# A nanobody against a helix and loop of RimI

Let us begin with the starting design, a nanobody that sat against a short helix and the following loop of bacterial RimI, the acetylase of ribosomal protein S18.

The target: MTAIQLAQPRDAEAIAAFANGSFTHTFGHIYDPADLSTFLAGWNPPERVRAQIASDDHDVALVRNEAGAILGYIKMGPVDFELPAEQPTDNAVELHQLYVAEAAKGTGVAVALMEWGIAWARERASILYLTVFTENDRAQAFYRRYGFYDVGRNEFRVGNHIDEDRFFRLDL

The starting nanobody: QLQLVESGGGLVQAGGSLRLSCTASGSTGSMGWFRQGPGKEREFVAVIRRTGGRTYYVDSVKGRFTISRDNAKNTLYLQMNSLKSEDTAVYYCAAMGLGGDYFDYWGKGTRVTVSS

Predicted structure:
């Protein structure tokens, strides 16, 4: 059974390191190494993670193995991106980040975190948004199984590199 | 501009107790206590969310310190029991704005000295 734990402020450094490692593992081949390094330095500094763990409007949850290593985490919070004009934001929240260690893929960790995130969202809003890279077919298929659907184009910038994301929406 | 004013610091014997207070000039999101000991960097001590009452503590104070807040009075408290010399520091009240996700607002601090 996969046990979800709320993150603590002392977890901030471990979460930041895990996030950077997971991003690099999943997407690092897409970007110039210098652009990636610059992006990662500013993406999840531990003090930002610590503050978000403490904030009223965010929650961070994680799964650990028996040795205490992070297998995956999810960050939920308010909508933080510009949506197409027709998309409502007043009663909406965002899945900011969902990352699972390579060794934990296919073990139920991603499902457990996603189900926790959806439950979190249902208590707070009628709409859940996220973004996903157009080339990340595995993540898109995963989200579509929960009923997410594509509602528009977004640009994601890492240094001088611009990628296309899709806004995905789940009606709760 | 939101302002935070601490009170309750002072000199106390090891094993003793103090209660710190911090009054905000308006409503806040999460509030917390940080401290800076002599020659040390400022460290997180405890934080409490505005809603739901969830609290977090640094390990060295768990079981000895209790954070609480009174939203109607815009006041944050820290009950400090079983004080040790290592607790000697300037204690700072910090707050997030409503809907905020980092500590933008800080008090000037109140000094706590724990003597043996």

Every complex here was modelled, and every binding outcome was predicted from those models rather than measured. Numbering is sequential along each chain, without an antibody scheme.

At the centre, binder Arg49 hydrogen-bonded to the backbone of target Ile53, Ser55 and His58 and, like binder Arg54, formed a salt bridge with target Asp59. Binder Ser30, Arg50 and Thr51 gathered around target Asp56. Binder Phe44, Val47, Tyr56 and Met96 covered a patch including target Pro9, Ala51 and Ala54, while binder Asp101 met target Gln52 and His58.

Each round mutated the best design so far, which we will call the parent, and was judged against it.

## The contacts around target Gln52 and His58

Round 1, p.Arg50Tyr + p.Asp101Leu, was predicted to bind far worse. In the parent, the backbone of binder Arg50 hydrogen-bonded to target Asp56, and binder Asp101 hydrogen-bonded to target Gln52 while resting against His58. The variant could not be placed reliably. Leucine has no polar side chain to offer Gln52, which may have mattered, but the two mutations were not separated.

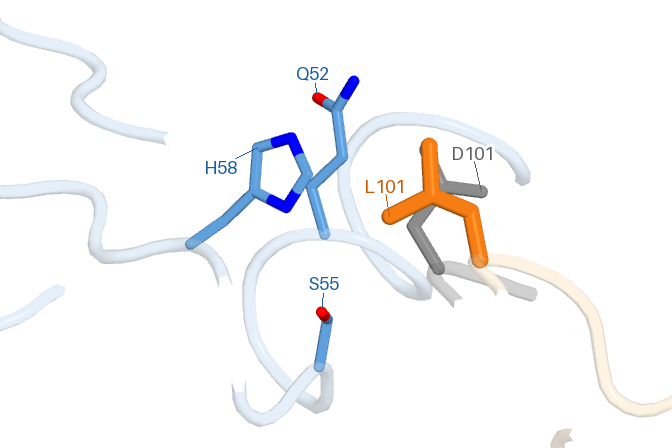
The p.Asp101Leu mutation, with the old side chain in gray, the new one in orange, and target Gln52, Ser55 and His58 in blue. In every panel, a dashed line is a polar contact in that particular model; the text follows the consensus of the predictions, so the two can differ.

In round 2, p.Asp101Arg + p.Tyr102Ile gave a large predicted loss. Binder Tyr102 had only grazed target Ala51, whereas Asp101 had been well engaged with target Gln52 and His58. No dependable arrangement emerged for the variant, so we can only suspect that a long, positive side chain fitted poorly where a short, negative one had been.

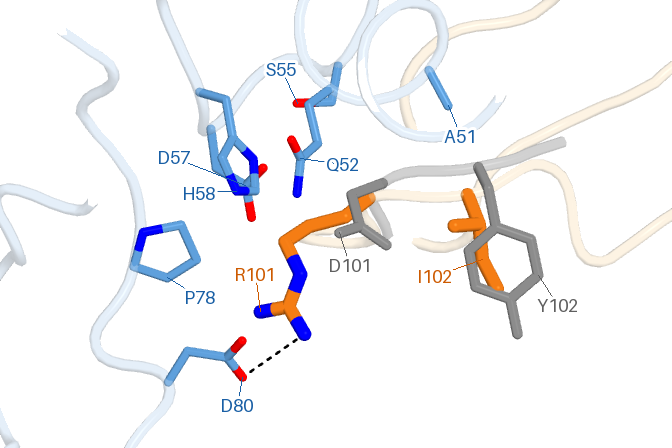
The p.Asp101Arg + p.Tyr102Ile pair among target residues including Ala51, Gln52 and His58.

Round 3 brought p.Arg49His + p.Asp101Asn, which was computed to be highly unfavorable. The model found no convincing way to seat it. Histidine is shorter than arginine and mostly neutral, so it probably could not span the target backbone and pair with target Asp59. Asparagine kept the shape of binder Asp101 but removed its charge. The starting design remained the parent.

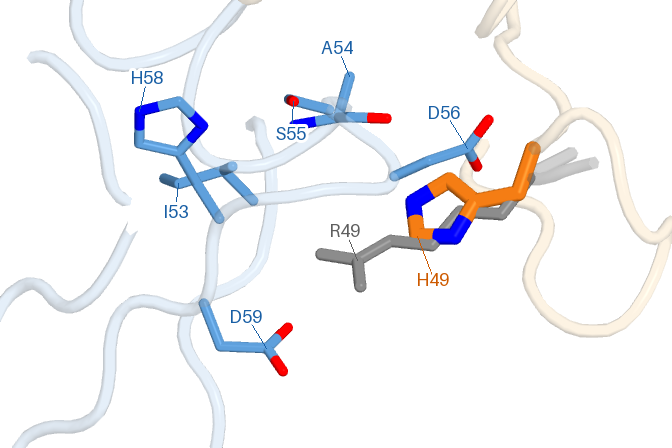
The p.Arg49His mutation beside the target stretch that includes Ile53, Ser55, His58 and Asp59.

## The binder loops around target Ser55 and Asp56

With p.Thr51Ser + p.Gly100Ser, round 4 left predicted binding about the same. Binder Ser51 kept threonine's hydroxyl and its hydrogen bonding to target Asp56. The backbone of binder Ser100 bonded to target Ser55, which glycine had only brushed, and binder Phe44 reached target Arg50. These extra contacts brought no clear benefit, and neither mutation was kept.

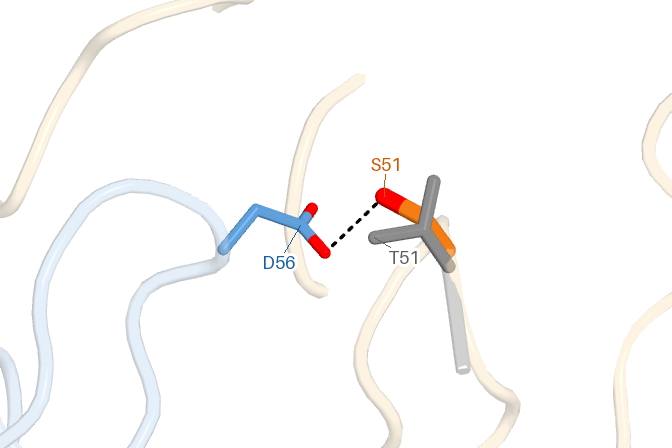
The p.Thr51Ser mutation next to target Asp56.

Round 5, p.Gly52Asn + p.Gly97Ala, was predicted to improve binding and became the parent. Neither position had a lasting target contact before or after, and binder Ser30 lost its backbone hydrogen bond to target Asp56, so the contacts did not explain the result. Replacing flexible glycines may have steadied the loops, though that is only an inference.

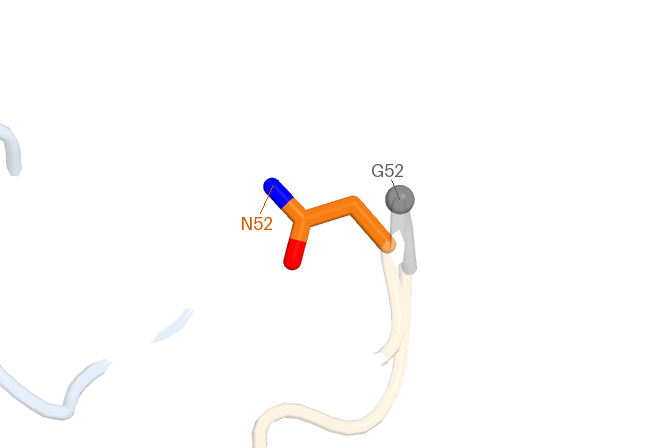
The p.Gly52Asn mutation, with no target residue near enough to draw.

The round 6 variant, p.Gly29Asp + p.Thr51Ser, was expected to be a much weaker binder. Binder Gly29 had lain just within reach of target Asp56, which binder Thr51 held by hydrogen bonding and packing. The variant had no trustworthy placement. Since Ser51 had been tolerated in round 4, suspicion fell on Asp29, whose negative charge could have repelled the target's aspartate.

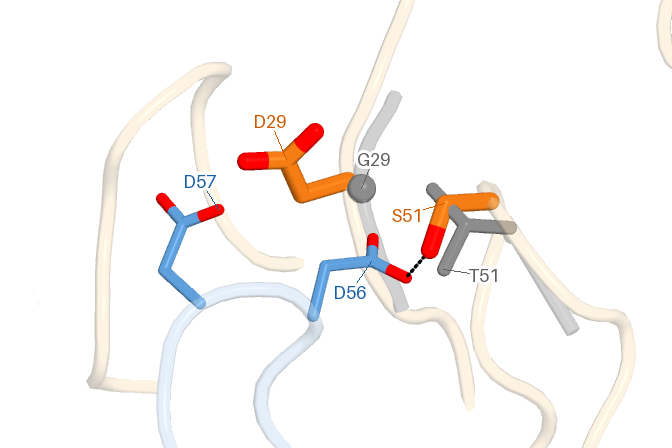
The p.Gly29Asp + p.Thr51Ser pair with target Asp56 and Asp57.

For round 7, p.Tyr56Phe + p.Asp101Trp was predicted to impair binding severely. Binder Tyr56 had lain across target Gln8, Pro9 and Ile53, and Asp101 against target Gln52 and His58. The new complex was too uncertain to read. Phenylalanine removed only a hydroxyl, while tryptophan put a bulky ring at a polar site. The latter seemed more disruptive, but either could have contributed.

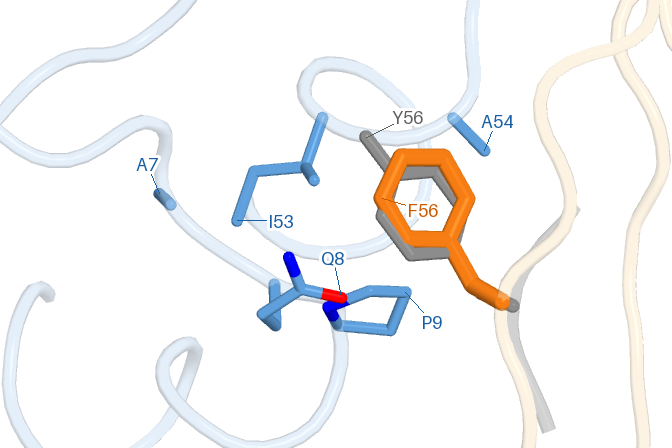
The p.Tyr56Phe mutation near target Gln8, Pro9, Ile53 and Ala54.

Round 8 combined p.Arg50Lys + p.Gly100Ser and was computed to be roughly neutral. Binder Lys50 preserved the bond to target Asp56, understandably for a contact made through the backbone, and the backbone of binder Ser100 again bonded to target Ser55. Elsewhere, binder Gly99 gained a backbone hydrogen bond to target Asp57, and binder Asp101 a salt bridge with target Arg48. Despite these additions, the parent stayed.

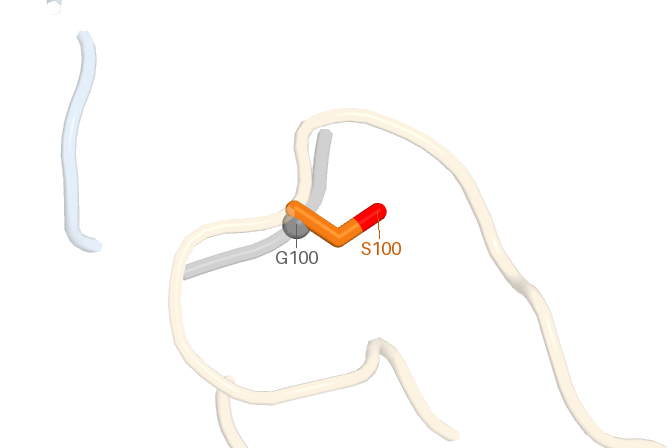
The p.Gly100Ser mutation, with no target residue close enough to appear.

In round 9, p.Arg49Lys + p.Tyr56Pro was predicted to bind much worse, and the model could not settle its position. Lysine retained the charge but lacked the branched guanidinium group, which probably let binder Arg49 bond along the target backbone. Proline removed the aromatic ring from target Pro9 and may also have distorted the binder's strand.

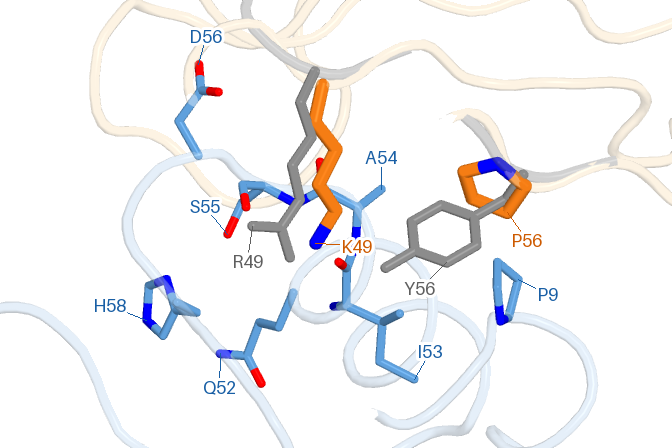
The p.Arg49Lys + p.Tyr56Pro variant laid onto the parent's pose, with target residues including Pro9, Ile53, Ser55 and His58.

## The helix face at target Ala51 and Ala54

Round 10, p.Val47Leu + p.Phe103Tyr, produced a predicted gain, and both mutations were carried forward. Binder Leu47 rested on target Ala54, as valine had, while binder Tyr103 met target Ala51, where phenylalanine had made no stable contact. Binder Tyr56 exchanged its packing against target Gln8 and Ile53 for contact with Ala54 and a hydrogen bond to the Ile53 backbone. Binder Arg49 also reached target Ala54 as Met96 left it. The pair may have seated the helix more snugly.

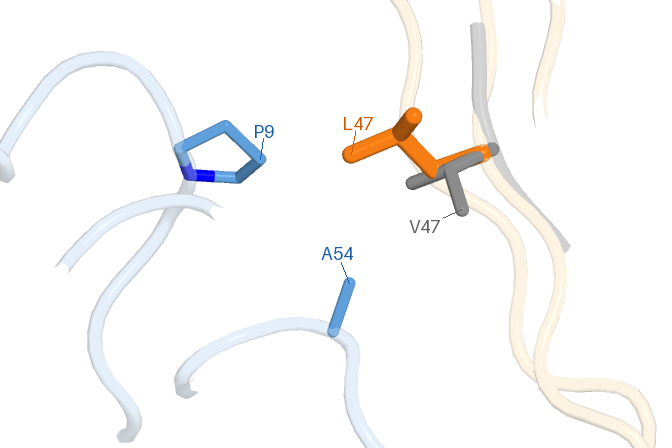
The p.Val47Leu mutation beside target Pro9 and Ala54.

Round 11 paired p.Ser30Thr + p.Tyr102Thr and was computed to be strongly unfavorable. Binder Thr30 kept the hydrogen bond to the backbone of target Ala54 and added packing there. However, binder Tyr102 had by now been leaning on target Arg48, and the smaller threonine merely skimmed target Ala51. Binder Phe44 also lost target Pro9 and Arg50, and binder Tyr56 lost its bond to target Ile53. These losses plausibly outweighed the new contacts.

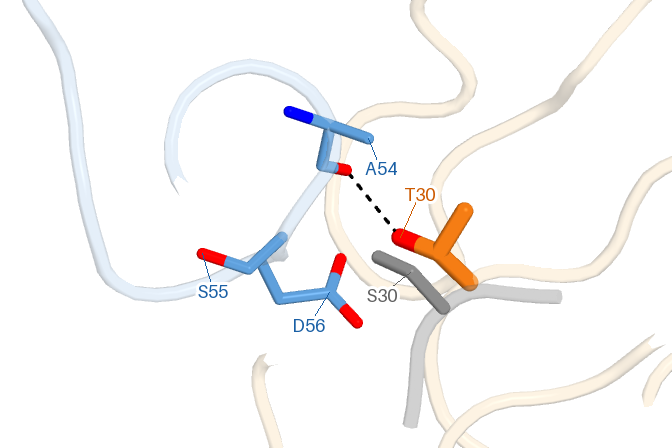
The p.Ser30Thr mutation with target Ala54, Ser55 and Asp56.

The combination in round 12, p.Tyr56Ser + p.Met96Ile, was expected to be a far weaker binder. Binder Tyr56 had covered target Pro9 and Ala54 and bonded to Ile53, while binder Met96 had lain along target Ala51 and Ser55. No reliable complex was obtained. Serine was probably too small to cover that surface, and branched isoleucine may have lacked methionine's flexible reach.

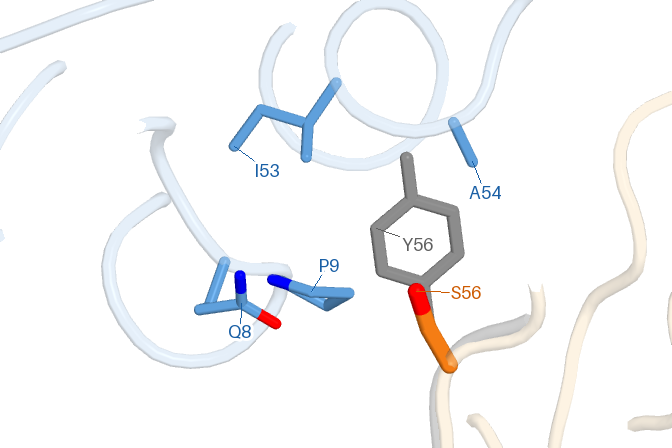
The p.Tyr56Ser mutation, with the variant laid onto the parent's pose beside target Gln8, Pro9, Ile53 and Ala54.

Round 13, p.Thr51Ser + p.Tyr103Phe, was predicted to bind about as well as the parent, which was retained. Binder Ser51 reproduced threonine's contacts with target Asp56, binder Phe103 stayed on target Ala51, and binder Leu47 extended to target Pro9. In this setting, the ring at position 103 apparently did not need its hydroxyl.

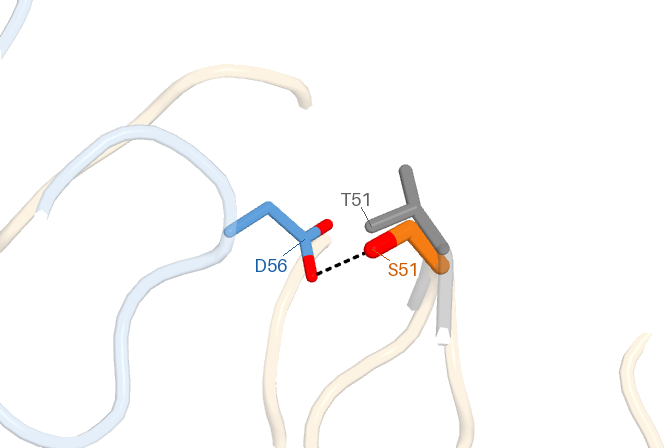
The p.Thr51Ser mutation alongside target Asp56.

In round 14, p.Gly100Ser + p.Tyr103Phe made no appreciable predicted difference and was set aside. Binder Ser100, like glycine, scarcely reached target Ser55. Binder Phe103 again held target Ala51, and Leu47 again picked up target Pro9. With the tyrosine seemingly dispensable, Leu47 looked the likelier source of the predicted gain in round 10.

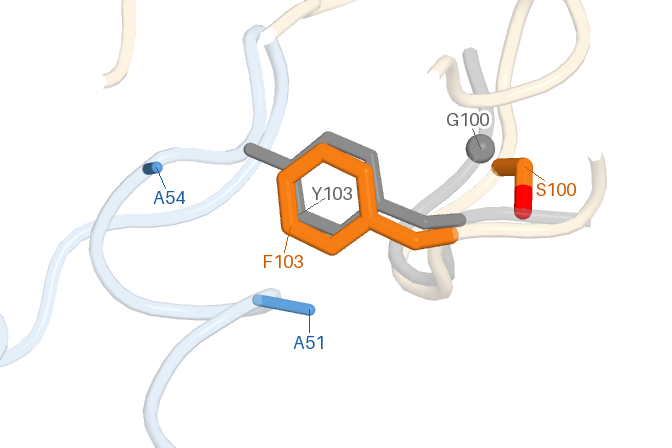
The p.Gly100Ser + p.Tyr103Phe pair with target Ala51 and Ala54.

## The acidic stretch from target Asp56 to Asp59

Round 15, p.Thr51Lys + p.Tyr103Phe, was predicted to bind better and became the parent. Binder Lys51 gave up threonine's side-chain hydrogen bond to target Asp56, but kept the backbone bond and packing and added a salt bridge with target Asp57. Binder Phe103 remained on target Ala51, and Leu47 gained target Pro9. This variant differed from that of round 13 only at position 51, which pointed to lysine, presumably for carrying a positive charge out to the acidic loop.

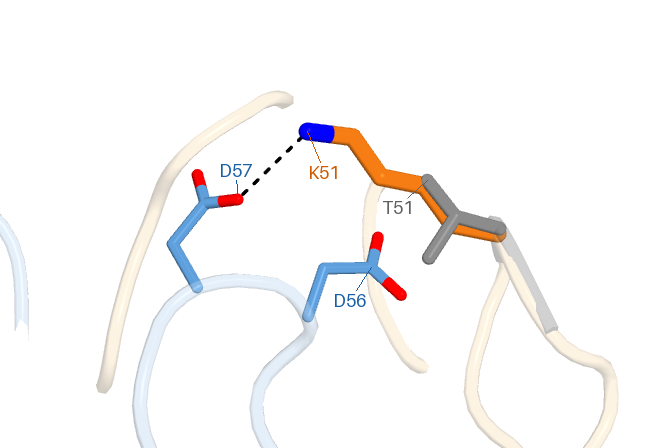
The p.Thr51Lys mutation beside target Asp56 and Asp57.

For round 16, p.Arg54Gly + p.Asp101Pro gave a large predicted loss, and the parent stood. The variant had no credible docked arrangement. Glycine removed the side chain that had paired with target Asp59. Proline removed the carboxylate that had engaged target Arg48 and Gln52, and may have bent the binder's loop. Either mutation could have been responsible.

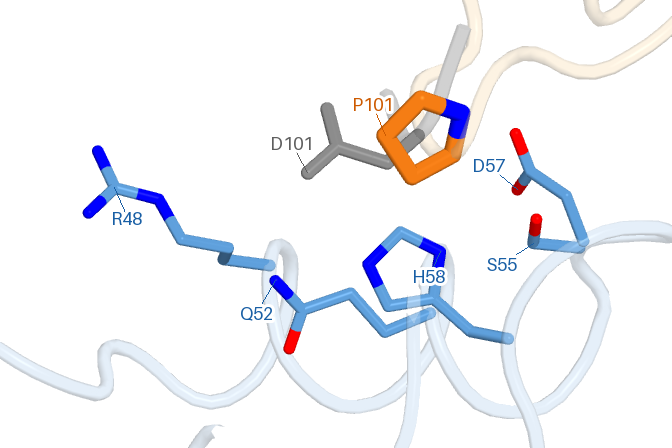
The p.Asp101Pro mutation among target residues including Arg48, Gln52 and His58.

## The interface as a whole

The best design came from round 15 and was predicted to bind far better than the start. It carried p.Val47Leu + p.Thr51Lys + p.Gly52Asn + p.Gly97Ala, with position 103 back at phenylalanine.

Its sequence: QLQLVESGGGLVQAGGSLRLSCTASGSTGSMGWFRQGPGKEREFVALIRRKNGRTYYVDSVKGRFTISRDNAKNTLYLQMNSLKSEDTAVYYCAAMALGGDYFDYWGKGTRVTVSS

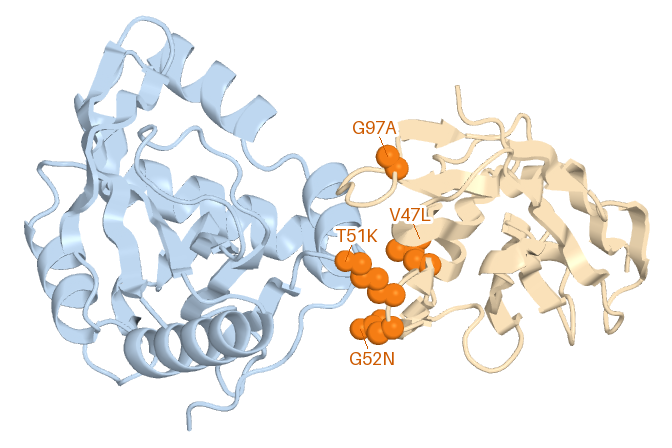
The whole final complex, with the target in pale blue, the binder in pale orange and the side chains that differ from the start as orange spheres.

So what did this target want? Along its acidic stretch, the predictions favored long, positive binder side chains: Arg49 against the target backbone and Asp59, Arg54 also at target Asp59, and Lys51 at target Asp57. Opposite target Arg48, Gln52 and His58, they favored the short, negative Asp101.

Over target Pro9 and the helix, they favored nonpolar and aromatic cover from binder Phe44, Leu47, Tyr56, Met96, Tyr102 and either ring at 103. Binder Asn52 and Ala97 were favored as a pair without steady target contact, while lysine at 50 and serine at 100 were tolerated.

The predictions argued against replacing binder Arg49, Tyr56, Asp101 or Tyr102, and against an acid at binder position 29. Every variant that did so showed a large predicted loss, although each carried a second mutation that may have shared the blame.